# Nanobody mutations against the Lon-like protease of Paenibacillus pini

Target, Lon-like protease from Paenibacillus pini (possibly a single domain): MFSLEILNQIVPGDLTKGYEIAGTGTIDQNGNVGQIGGIRDKIIAAHHGKIDIFFCPADINPGDMNTKDILDEAKKKGYNIRIIPVKTMQEALDFLKALPSKAA

Starting nanobody, numbered sequentially along the chain: QVQLVESGGGLVQAGGSLRLSCAASGSIFGINSMGWYRQAPGKQRDFLAVIWYVGSTYYADSVKGRFTISRDNAKNTAYLQMNSLKVEDTAVYYCAAEDMTPGAEDYWGQGTQVTVSS

In silico complex, binder last:
């Protein structure tokens, strides 16, 4: 459990727009989002937790596999979760600002 | 309704370049991702590249280094720059898009023909 759920702790309620939001990745002091182990288990848990939107580490460096693996798993299982690979926390916040509010 | 319209296809000689465009129109609240696929005669549709609203990209190994995807969020348009084209790149190229709204269906364009001659 050393991979932190980085987005649940810093997302203001107004930015969720009524959606259930989660994410994973390491975070450094500059807000850069890094690779984690067990990404397939994270998206499976998010699906069972009825998460609508899931942020994951982008595959930036050679050998990075989080984006590839999460997309493969979601496709294989037919998950409806919106998966968004991000390089930084700011990118996740930018997406949330653009997100239309969930209908009541 | 969201509609995707591809353009920029055509005939090009091997070694040449083409730039494809995919414009989304209609009742758009936001496009999470836009991607390109292709289908050659007798083959399955192959993934090529995708770009997310936030700017992240992901490429199939077969086109890394030759193809570059980009997008203009204000125009809801994605572009595929294709360089160093080979005869085996001949196919119908399709744009696809994912709505930002969870649960929405994917959108597909009608396709544009790219023919690479030797």
């Amino acid at each position: 459990m050393f991979s932190l759920e980085i987005l649940n702790q810093i997302v203001p309620g107004d930015l969720t727009k009524g959606y259930e939001i989660a994410g994973t990745g390491t975070i450094d002091q500059n807000g850069n989002v890094g690779q984690i182990g067990g990404i397939r288990d994270k998206i499976i848990a998010a699906h069972h937790g009825k998460i609508d939107i899931f942020f994951c580490p982008a595959d930036i460096n050679p050998g990075d596999m989080n984006t590839k693996d999460i997309l493969d798993e979601a496709k294989k299982k037919g998950y409806n979760i919106r998966i968004i690979p991000v390089k930084t926390m700011q990118e996740a916040l930018d997406f949330l600002k653009a997100l239309p509010s969930k209908a009541a | 309704q969201v509609q995707l319209v591809e353009s920029g296809g055509g005939l090009v000689q091997a070694g040449g370049s083409l730039r494809l465009s995919c414009a989304a129109s209609g009742s758009i609240f936001g496009i999470n991702s836009m991607g390109w696929y292709r289908q050659a005669p007798g083959k399955q549709r192959d993934f090529l590249a995708v770009i997310w609203y936030v700017g992240s990209t992901y490429y199939a190994d077969s086109v890394k280094g030759r193809f570059t995807i980009s997008r203009d969020n204000a125009k809801n348009t994605a572009y595929l720059q294709m360089n160093s084209l080979k005869v085996e790149d001949t196919a119908v190229y399709y744009c696809a898009a994912e709505d930002m709204t969870p649960g929405a269906e994917d959108y597909w364009g009608q396709g544009t023909q790219v023919t690479v001659s030797s």

All structures and binding effects here are computed predictions that still need testing at the bench.

## Mutant 1: Y53R

The predicted effect of Y53R on affinity is strongly detrimental. In the starting design, Tyr53 of CDR2 rests on Phe95 and Ala98 in a target helix. With arginine there, the complex cannot be modelled reliably. A flexible, charged side chain probably suits this nonpolar patch less well than a flat ring. The starting design remains the current lead.

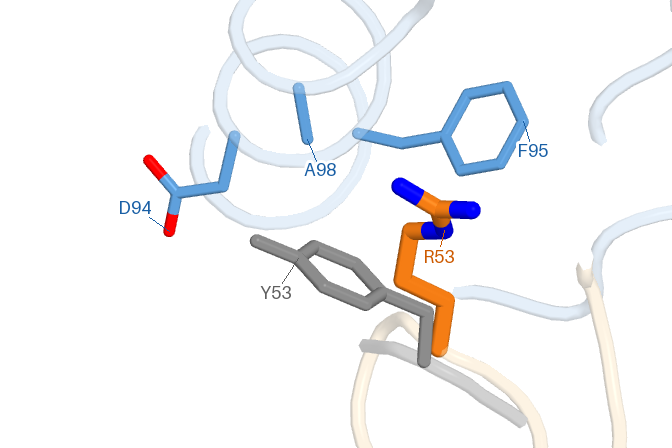
Y53R overlaid on the earlier pose near target Asp94, Phe95 and Ala98, with the old side chain gray, the new one orange and target residues blue. These views use one predicted model apiece and draw its polar contacts as dashes; the text follows the consensus of the predictions, so the two can differ.

## Mutant 2: V54F/P102S

Computed against the current lead, V54F/P102S is strongly negative for binding. Val54 in CDR2 sits against target Ile84, Glu91 and Phe95, while Pro102 in CDR3 meets target Tyr19, Asp52, Ile53 and Arg82. No dependable pose emerges for the mutant. Phenylalanine may crowd the first site, or serine may give up proline's rigidity and nonpolar surface at the second. Neither is kept.

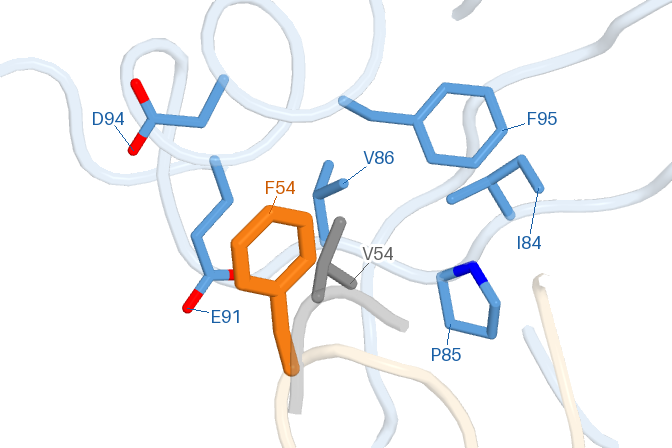
V54F beside target Ile84, Pro85, Val86, Glu91, Asp94 and Phe95.

## Mutant 3: N32Y/D99E

The affinity prediction for N32Y/D99E is a decline from the current lead. Asn32 in CDR1 only grazes target Arg82, Ile83, Ile84 and Phe95, and tyrosine finds no lasting contact. In CDR3, Glu99 preserves the backbone hydrogen bond from Asp99 to target Arg82. Binder Tyr58 gains target Leu71, but binder Met100 loses target Ala98, suggesting a small shift in seating. The pair is dropped.

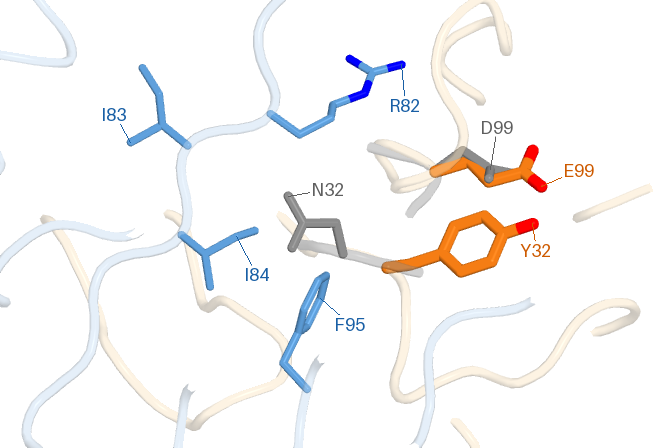
N32Y/D99E with target Arg82, Ile83, Ile84 and Phe95.

## Mutant 4: Y58A/A104S

Y58A/A104S is modelled as a large regression from the current lead. Tyr58 in CDR2 leans on target Lys68, and the backbone of Ala104 in CDR3 hydrogen-bonds to target Arg82. The mutant's placement is uncertain. Since serine can offer the same backbone bond, removal of the ring is the likelier cause, though this pair cannot establish it.

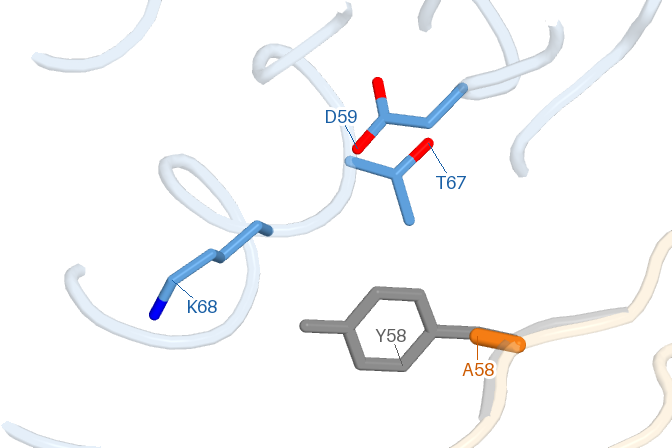
Y58A superimposed on the earlier pose, near target Asp59, Thr67 and Lys68.

## Mutant 5: A104K

The predicted outcome of A104K for engagement of the target is an improvement. The backbone bond from Ala104 to target Arg82 disappears in this model, and Lys104 has no consistent target contact, so the contacts do not explain the gain. An effect on CDR3 shape or overall charge is possible. This mutant becomes the current lead.

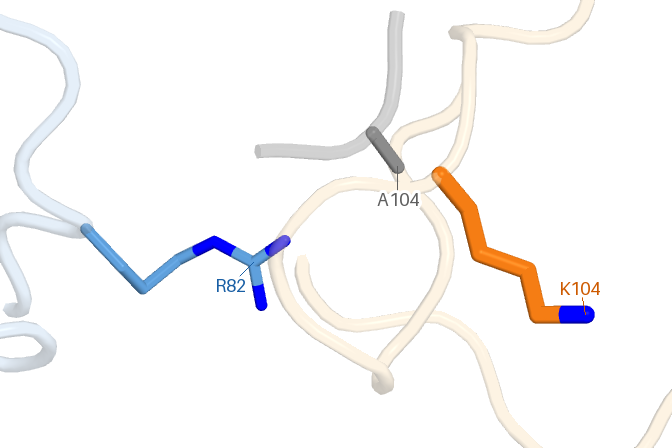
A104K and target Arg82.

## Mutant 6: T101S/P102N

The expected effect of T101S/P102N on affinity is detrimental. Thr101 bonds through its backbone to target Arg82, whereas Ser101 only brushes it. Asn102 retains none of proline's packing on target Tyr19, Ile53 and Arg82. Binder Glu98 also loses its packing and salt bridge with Arg82, and binder Met100 leaves target Leu99. Together, the substitutions appear to loosen CDR3, and both are discarded.

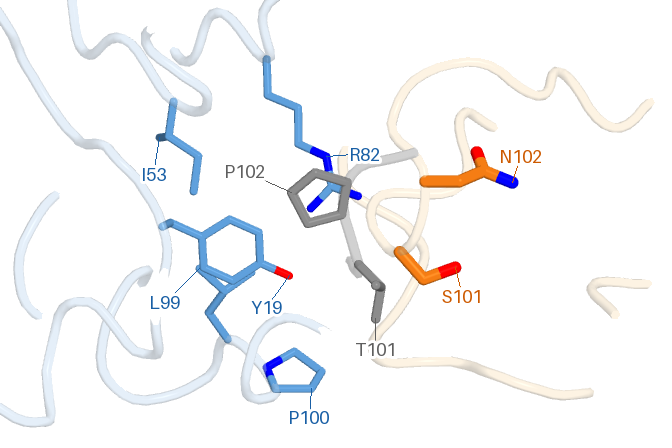
T101S/P102N among target Tyr19, Ile53, Arg82, Leu99 and Pro100.

## Mutant 7: S56H/P102Y

Relative to the current lead, S56H/P102Y computes as strongly negative for binding. Ser56 in CDR2 touches target Pro85 and hydrogen-bonds to its backbone, while binder Pro102 lies against target Tyr19, Ile53 and Arg82. The mutant yields no trustworthy complex. Either aromatic ring could be too bulky for a site that holds a compact residue.

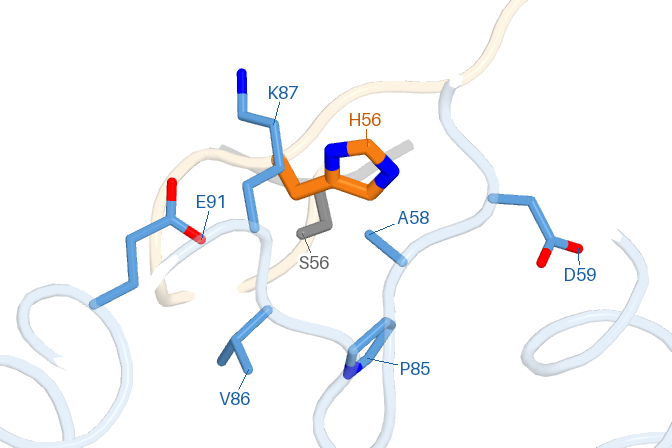
S56H near target Ala58, Asp59, Pro85, Val86, Lys87 and Glu91.

## Mutant 8: S56Y/D99E

Predicted affinity for S56Y/D99E shows a steep decline from the current lead. The nanobody adopts a different pose. Tyr56 abandons serine's partner, target Pro85, to pack on target Asn30, Gly31 and Met89 and hydrogen-bond with Gln90. Glu99 loses the backbone bond to target Arg82. The new contacts come with the relocation and evidently do not compensate for the original interface.

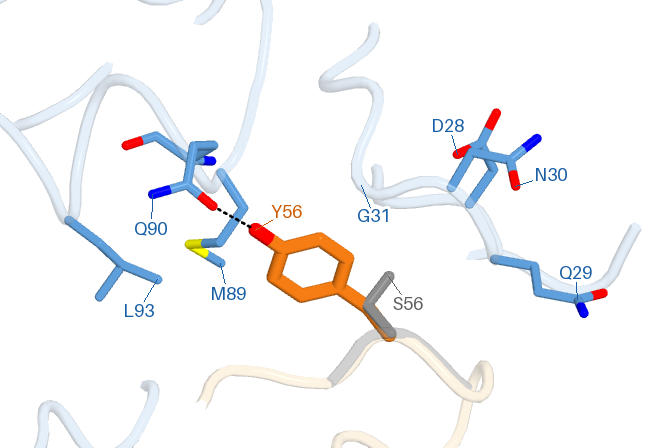
S56Y, with the old binder overlaid on the new pose, near target Asn30, Gly31, Met89 and Gln90.

## Mutant 9: W52F/P102Q

Against the target, W52F/P102Q is predicted to be a major regression from the current lead. Trp52 in CDR2 packs on target Leu71 and Pro85 and hydrogen-bonds to the backbone of target Ile83. Phenylalanine is smaller and lacks the indole NH, while glutamine removes the proline ring facing target Tyr19 and Ile53. The pose is unresolved, and either change could be responsible.

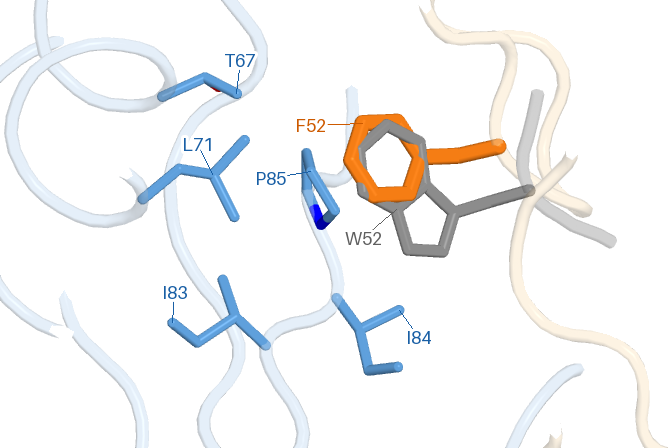
W52F with target Thr67, Leu71, Ile83, Ile84 and Pro85.

## Mutant 10: P102K/G103K

The computed outcome of P102K/G103K for target engagement is a large loss. Pro102 packs on target Tyr19, Ile53 and Arg82, and its CDR3 neighbor Gly103 just reaches Arg82. No reliable pose is found. The lysines could repel that arginine, and replacing a proline-glycine pair may also disturb the bend of the loop.

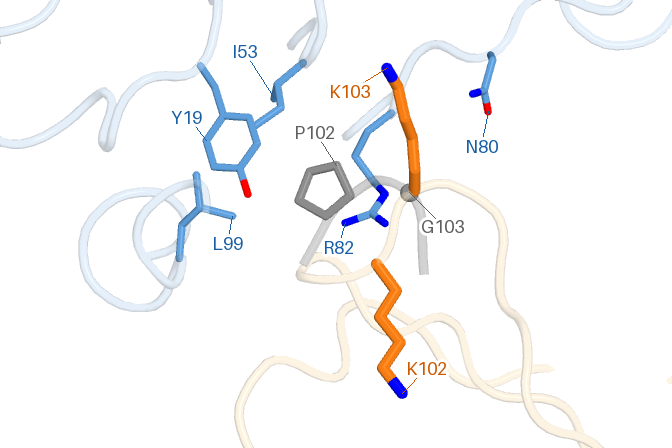
P102K/G103K placed on the earlier pose, near target Tyr19, Ile53, Asn80, Arg82 and Leu99.

## Mutant 11: Y58K/D99E

The modelled effect of Y58K/D99E on affinity is severely detrimental. In the current lead, Tyr58 covers Thr67, Lys68 and Leu71 on a target helix, and the Asp99 backbone bonds to target Arg82. The mutant cannot be placed with confidence. Lysine removes a broad packing surface and would bring positive charge near target Lys68, although D99E may contribute too.

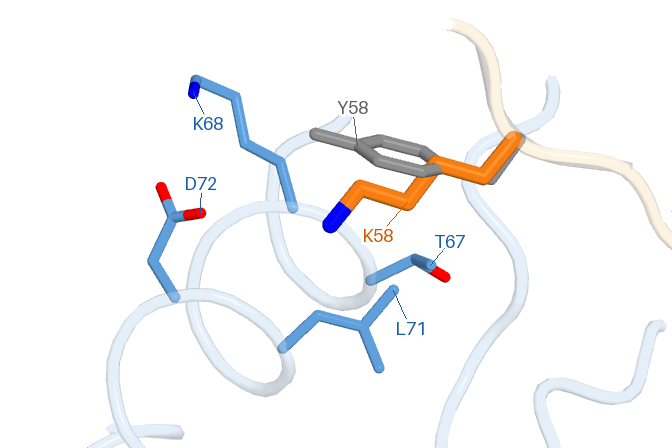
Y58K overlaid on the earlier pose beside target Thr67, Lys68, Leu71 and Asp72.

## Mutant 12: Y53F/T101I

Computed against the current lead, Y53F/T101I is positive for binding. Tyr53 packs only on target Ala98 in that lead, while Phe53 reaches both Phe95 and Ala98. Shedding the hydroxyl may let the ring settle onto this nonpolar patch. Ile101 keeps threonine's branching next to the backbone and its backbone bond to target Arg82. Their separate contributions are unknown, and both enter the current lead.

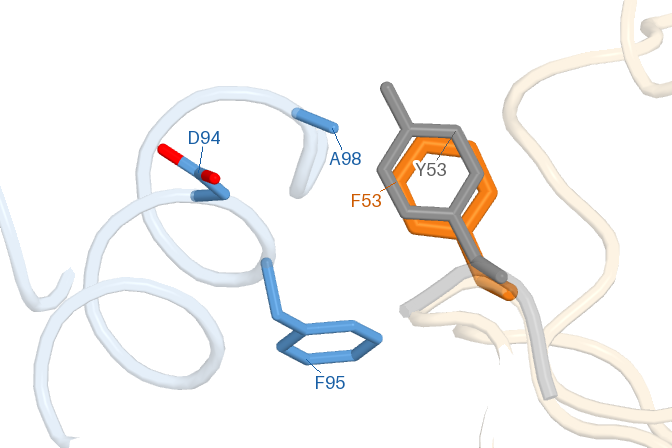
Y53F beside target Asp94, Phe95 and Ala98.

## Mutant 13: F29L/S56T

The affinity prediction for F29L/S56T is an improvement over the current lead. In CDR1, Phe29 only skims target Ala98 and Pro100, whereas Leu29 packs on Pro100. Thr56 preserves serine's contact and hydrogen bond with target Pro85 while adding a methyl group. Closer nonpolar fit at either site could account for the gain. Both mutations are carried forward.

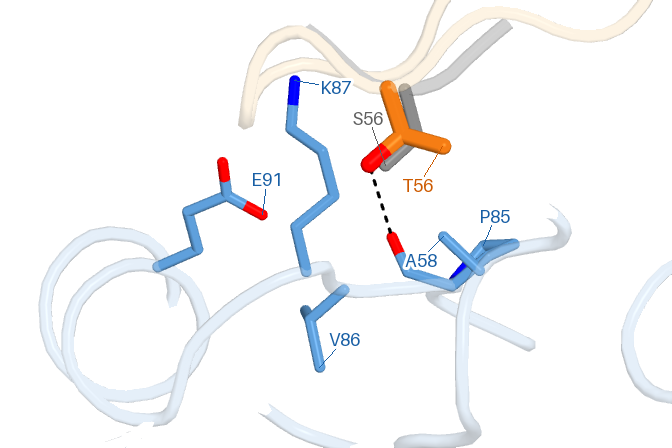
S56T near target Ala58, Pro85, Val86, Lys87 and Glu91.

## Mutant 14: V54I/I101L

V54I/I101L is modelled as a large regression from the current lead. Ile54 keeps valine's contacts with target Ile84 and Phe95 but trades Glu91 for Val86. Leu101 retains the backbone bond to target Arg82 and adds packing on target Pro100. However, binder Phe53 loses target Phe95, and binder Pro102 loses target Ile53. Even conservative substitutions can apparently displace their neighbors.

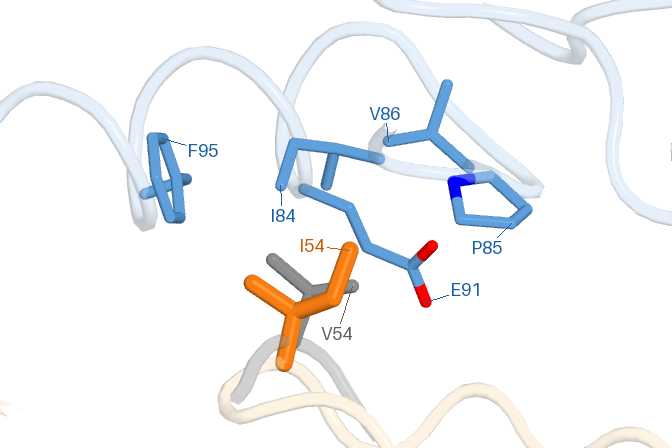
V54I among target Ile84, Pro85, Val86, Glu91 and Phe95.

## Mutant 15: T56L/E98Q

The expected outcome of T56L/E98Q for engagement of the target is a large loss. Leucine lacks the hydroxyl with which Thr56 can bond to the backbone of target Pro85. Glutamine removes the charge behind the salt bridge from Glu98 in CDR3 to target Arg82. No credible pose results, and the two polar losses cannot be weighed separately.

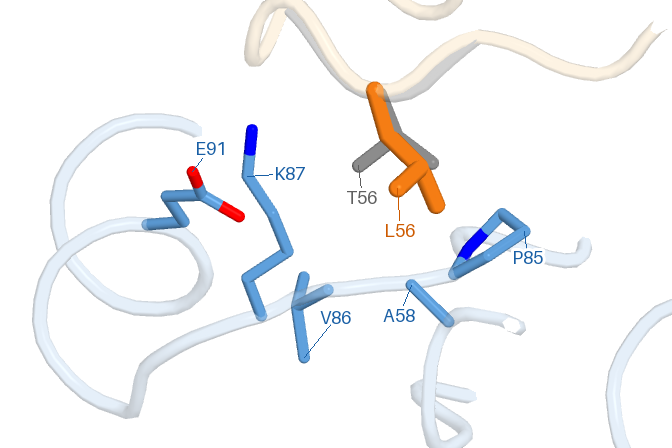
T56L superimposed on the earlier pose, near target Ala58, Pro85, Val86, Lys87 and Glu91.

## Mutant 16: G103L

The predicted effect of G103L on affinity is strongly detrimental. Like glycine, Leu103 makes only glancing contact with target Asn80 and Arg82, but neighboring Pro102 in the binder loses its packing on target Ile53. Glycine permits backbone angles that other residues disfavor, so it may be what lets this loop seat the proline. Gly103 stays.

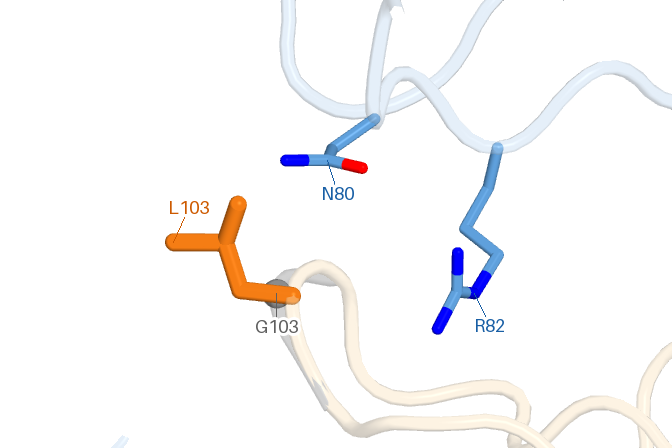
G103L with target Asn80 and Arg82.

## Mutant 17: D99S

Compared with the current lead, D99S computes as strongly negative for binding. The backbone bond to target Arg82 survives, yet in CDR1, Leu29 loses target Pro100 and Asn32 loses its packing on Arg82. Aspartate may help hold the loops in position. The earlier mutants with Glu99, though each carries another mutation, are consistent with a need for its length as well as its charge.

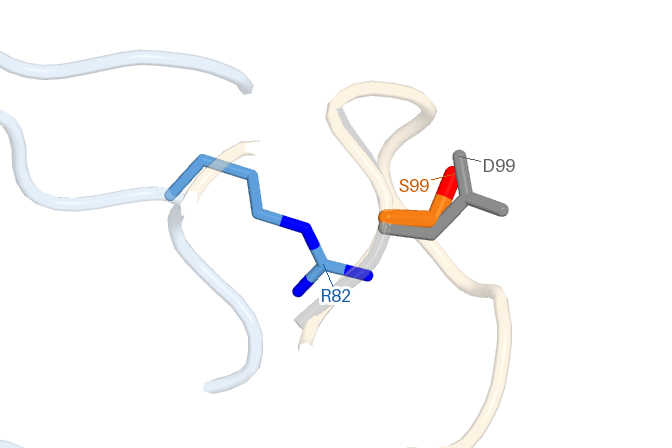
D99S and target Arg82.

## Mutant 18: Y58T/K104E

Predicted affinity for Y58T/K104E declines sharply from the current lead. Thr58 scarcely reaches target Thr67, where tyrosine spans Thr67, Lys68 and Leu71. Lys104 shows a backbone bond to target Arg82 in this lead, and Glu104 keeps it, while binder Asn32 loses its packing there. The missing ring is a plausible cause, but the charge reversal may also matter.

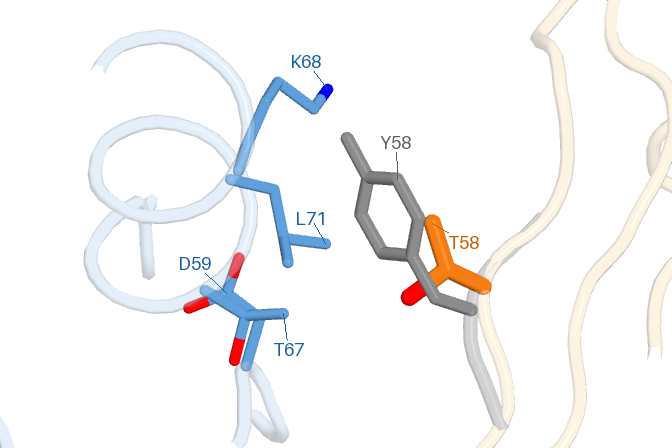
Y58T near target Asp59, Thr67, Lys68 and Leu71.

## Mutant 19: W52Y

W52Y is predicted to be a regression from the current lead. Tyr52 still packs on target Pro85 but loses both Leu71 and the hydrogen bond to the Ile83 backbone. Binder Asn32 shifts from target Arg82 to Phe95. Tryptophan's wider ring and well-placed NH seem to do jobs that the smaller aromatics cannot, and Trp52 is retained.

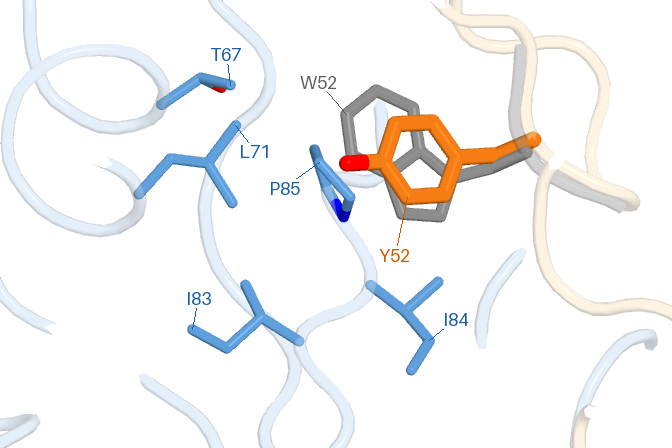
W52Y with target Thr67, Leu71, Ile83, Ile84 and Pro85.

## What the predictions favor

The best design is mutant 13, which carries F29L/Y53F/S56T/T101I/A104K. Its interface is modelled with confidence, and its predicted binding is far better than that of the starting design.

Final sequence: QVQLVESGGGLVQAGGSLRLSCAASGSILGINSMGWYRQAPGKQRDFLAVIWFVGTTYYADSVKGRFTISRDNAKNTAYLQMNSLKVEDTAVYYCAAEDMIPGKEDYWGQGTQVTVSS

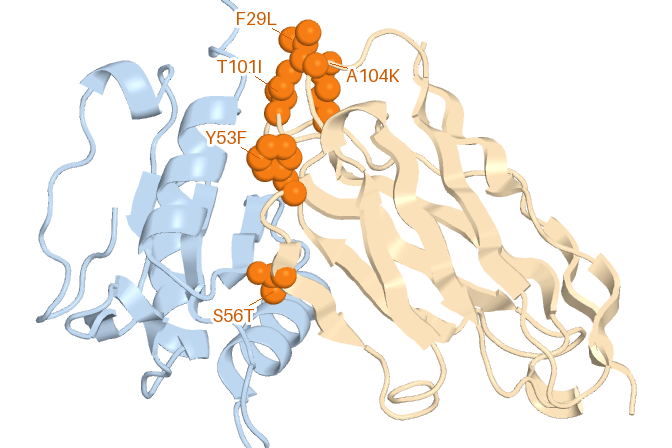
The final complex, with the target pale blue, the binder pale orange and side chains that differ from the start as orange spheres.

In CDR2, the predictions favor Trp52 to span target Leu71 and Pro85 and bond to the Ile83 backbone. They favor a nonpolar ring at 53 over target Phe95 and Ala98, a compact valine at 54 against Ile84, a small hydroxyl-bearing residue at 56 beside Pro85, and tyrosine at 58 along the helix bearing Lys68. In CDR1, Leu29 adds packing on target Pro100.

CDR3 centers on target Arg82, with a salt bridge from Glu98 and backbone bonds from Asp99, Ile101 and Lys104, though the last varies between models. Binder Met100 covers target Phe95, Ala98, Leu99 and Pro100. Binder Pro102 fits against target Tyr19 and Ile53, apparently helped by Gly103. Lysine is favored at 104 for reasons the contacts leave open.

The single mutations argue against arginine at 53, a smaller ring at 52, serine at 99 and bulk at 103. Evidence from pairs, which is less direct, discourages enlarging 54, placing large side chains at 56, and replacing Tyr58, Glu98 or Pro102. Overall, the predictions favor modest refinements of nonpolar fit that preserve the hydrogen bonds to the target backbone and the shape of CDR3 around Arg82.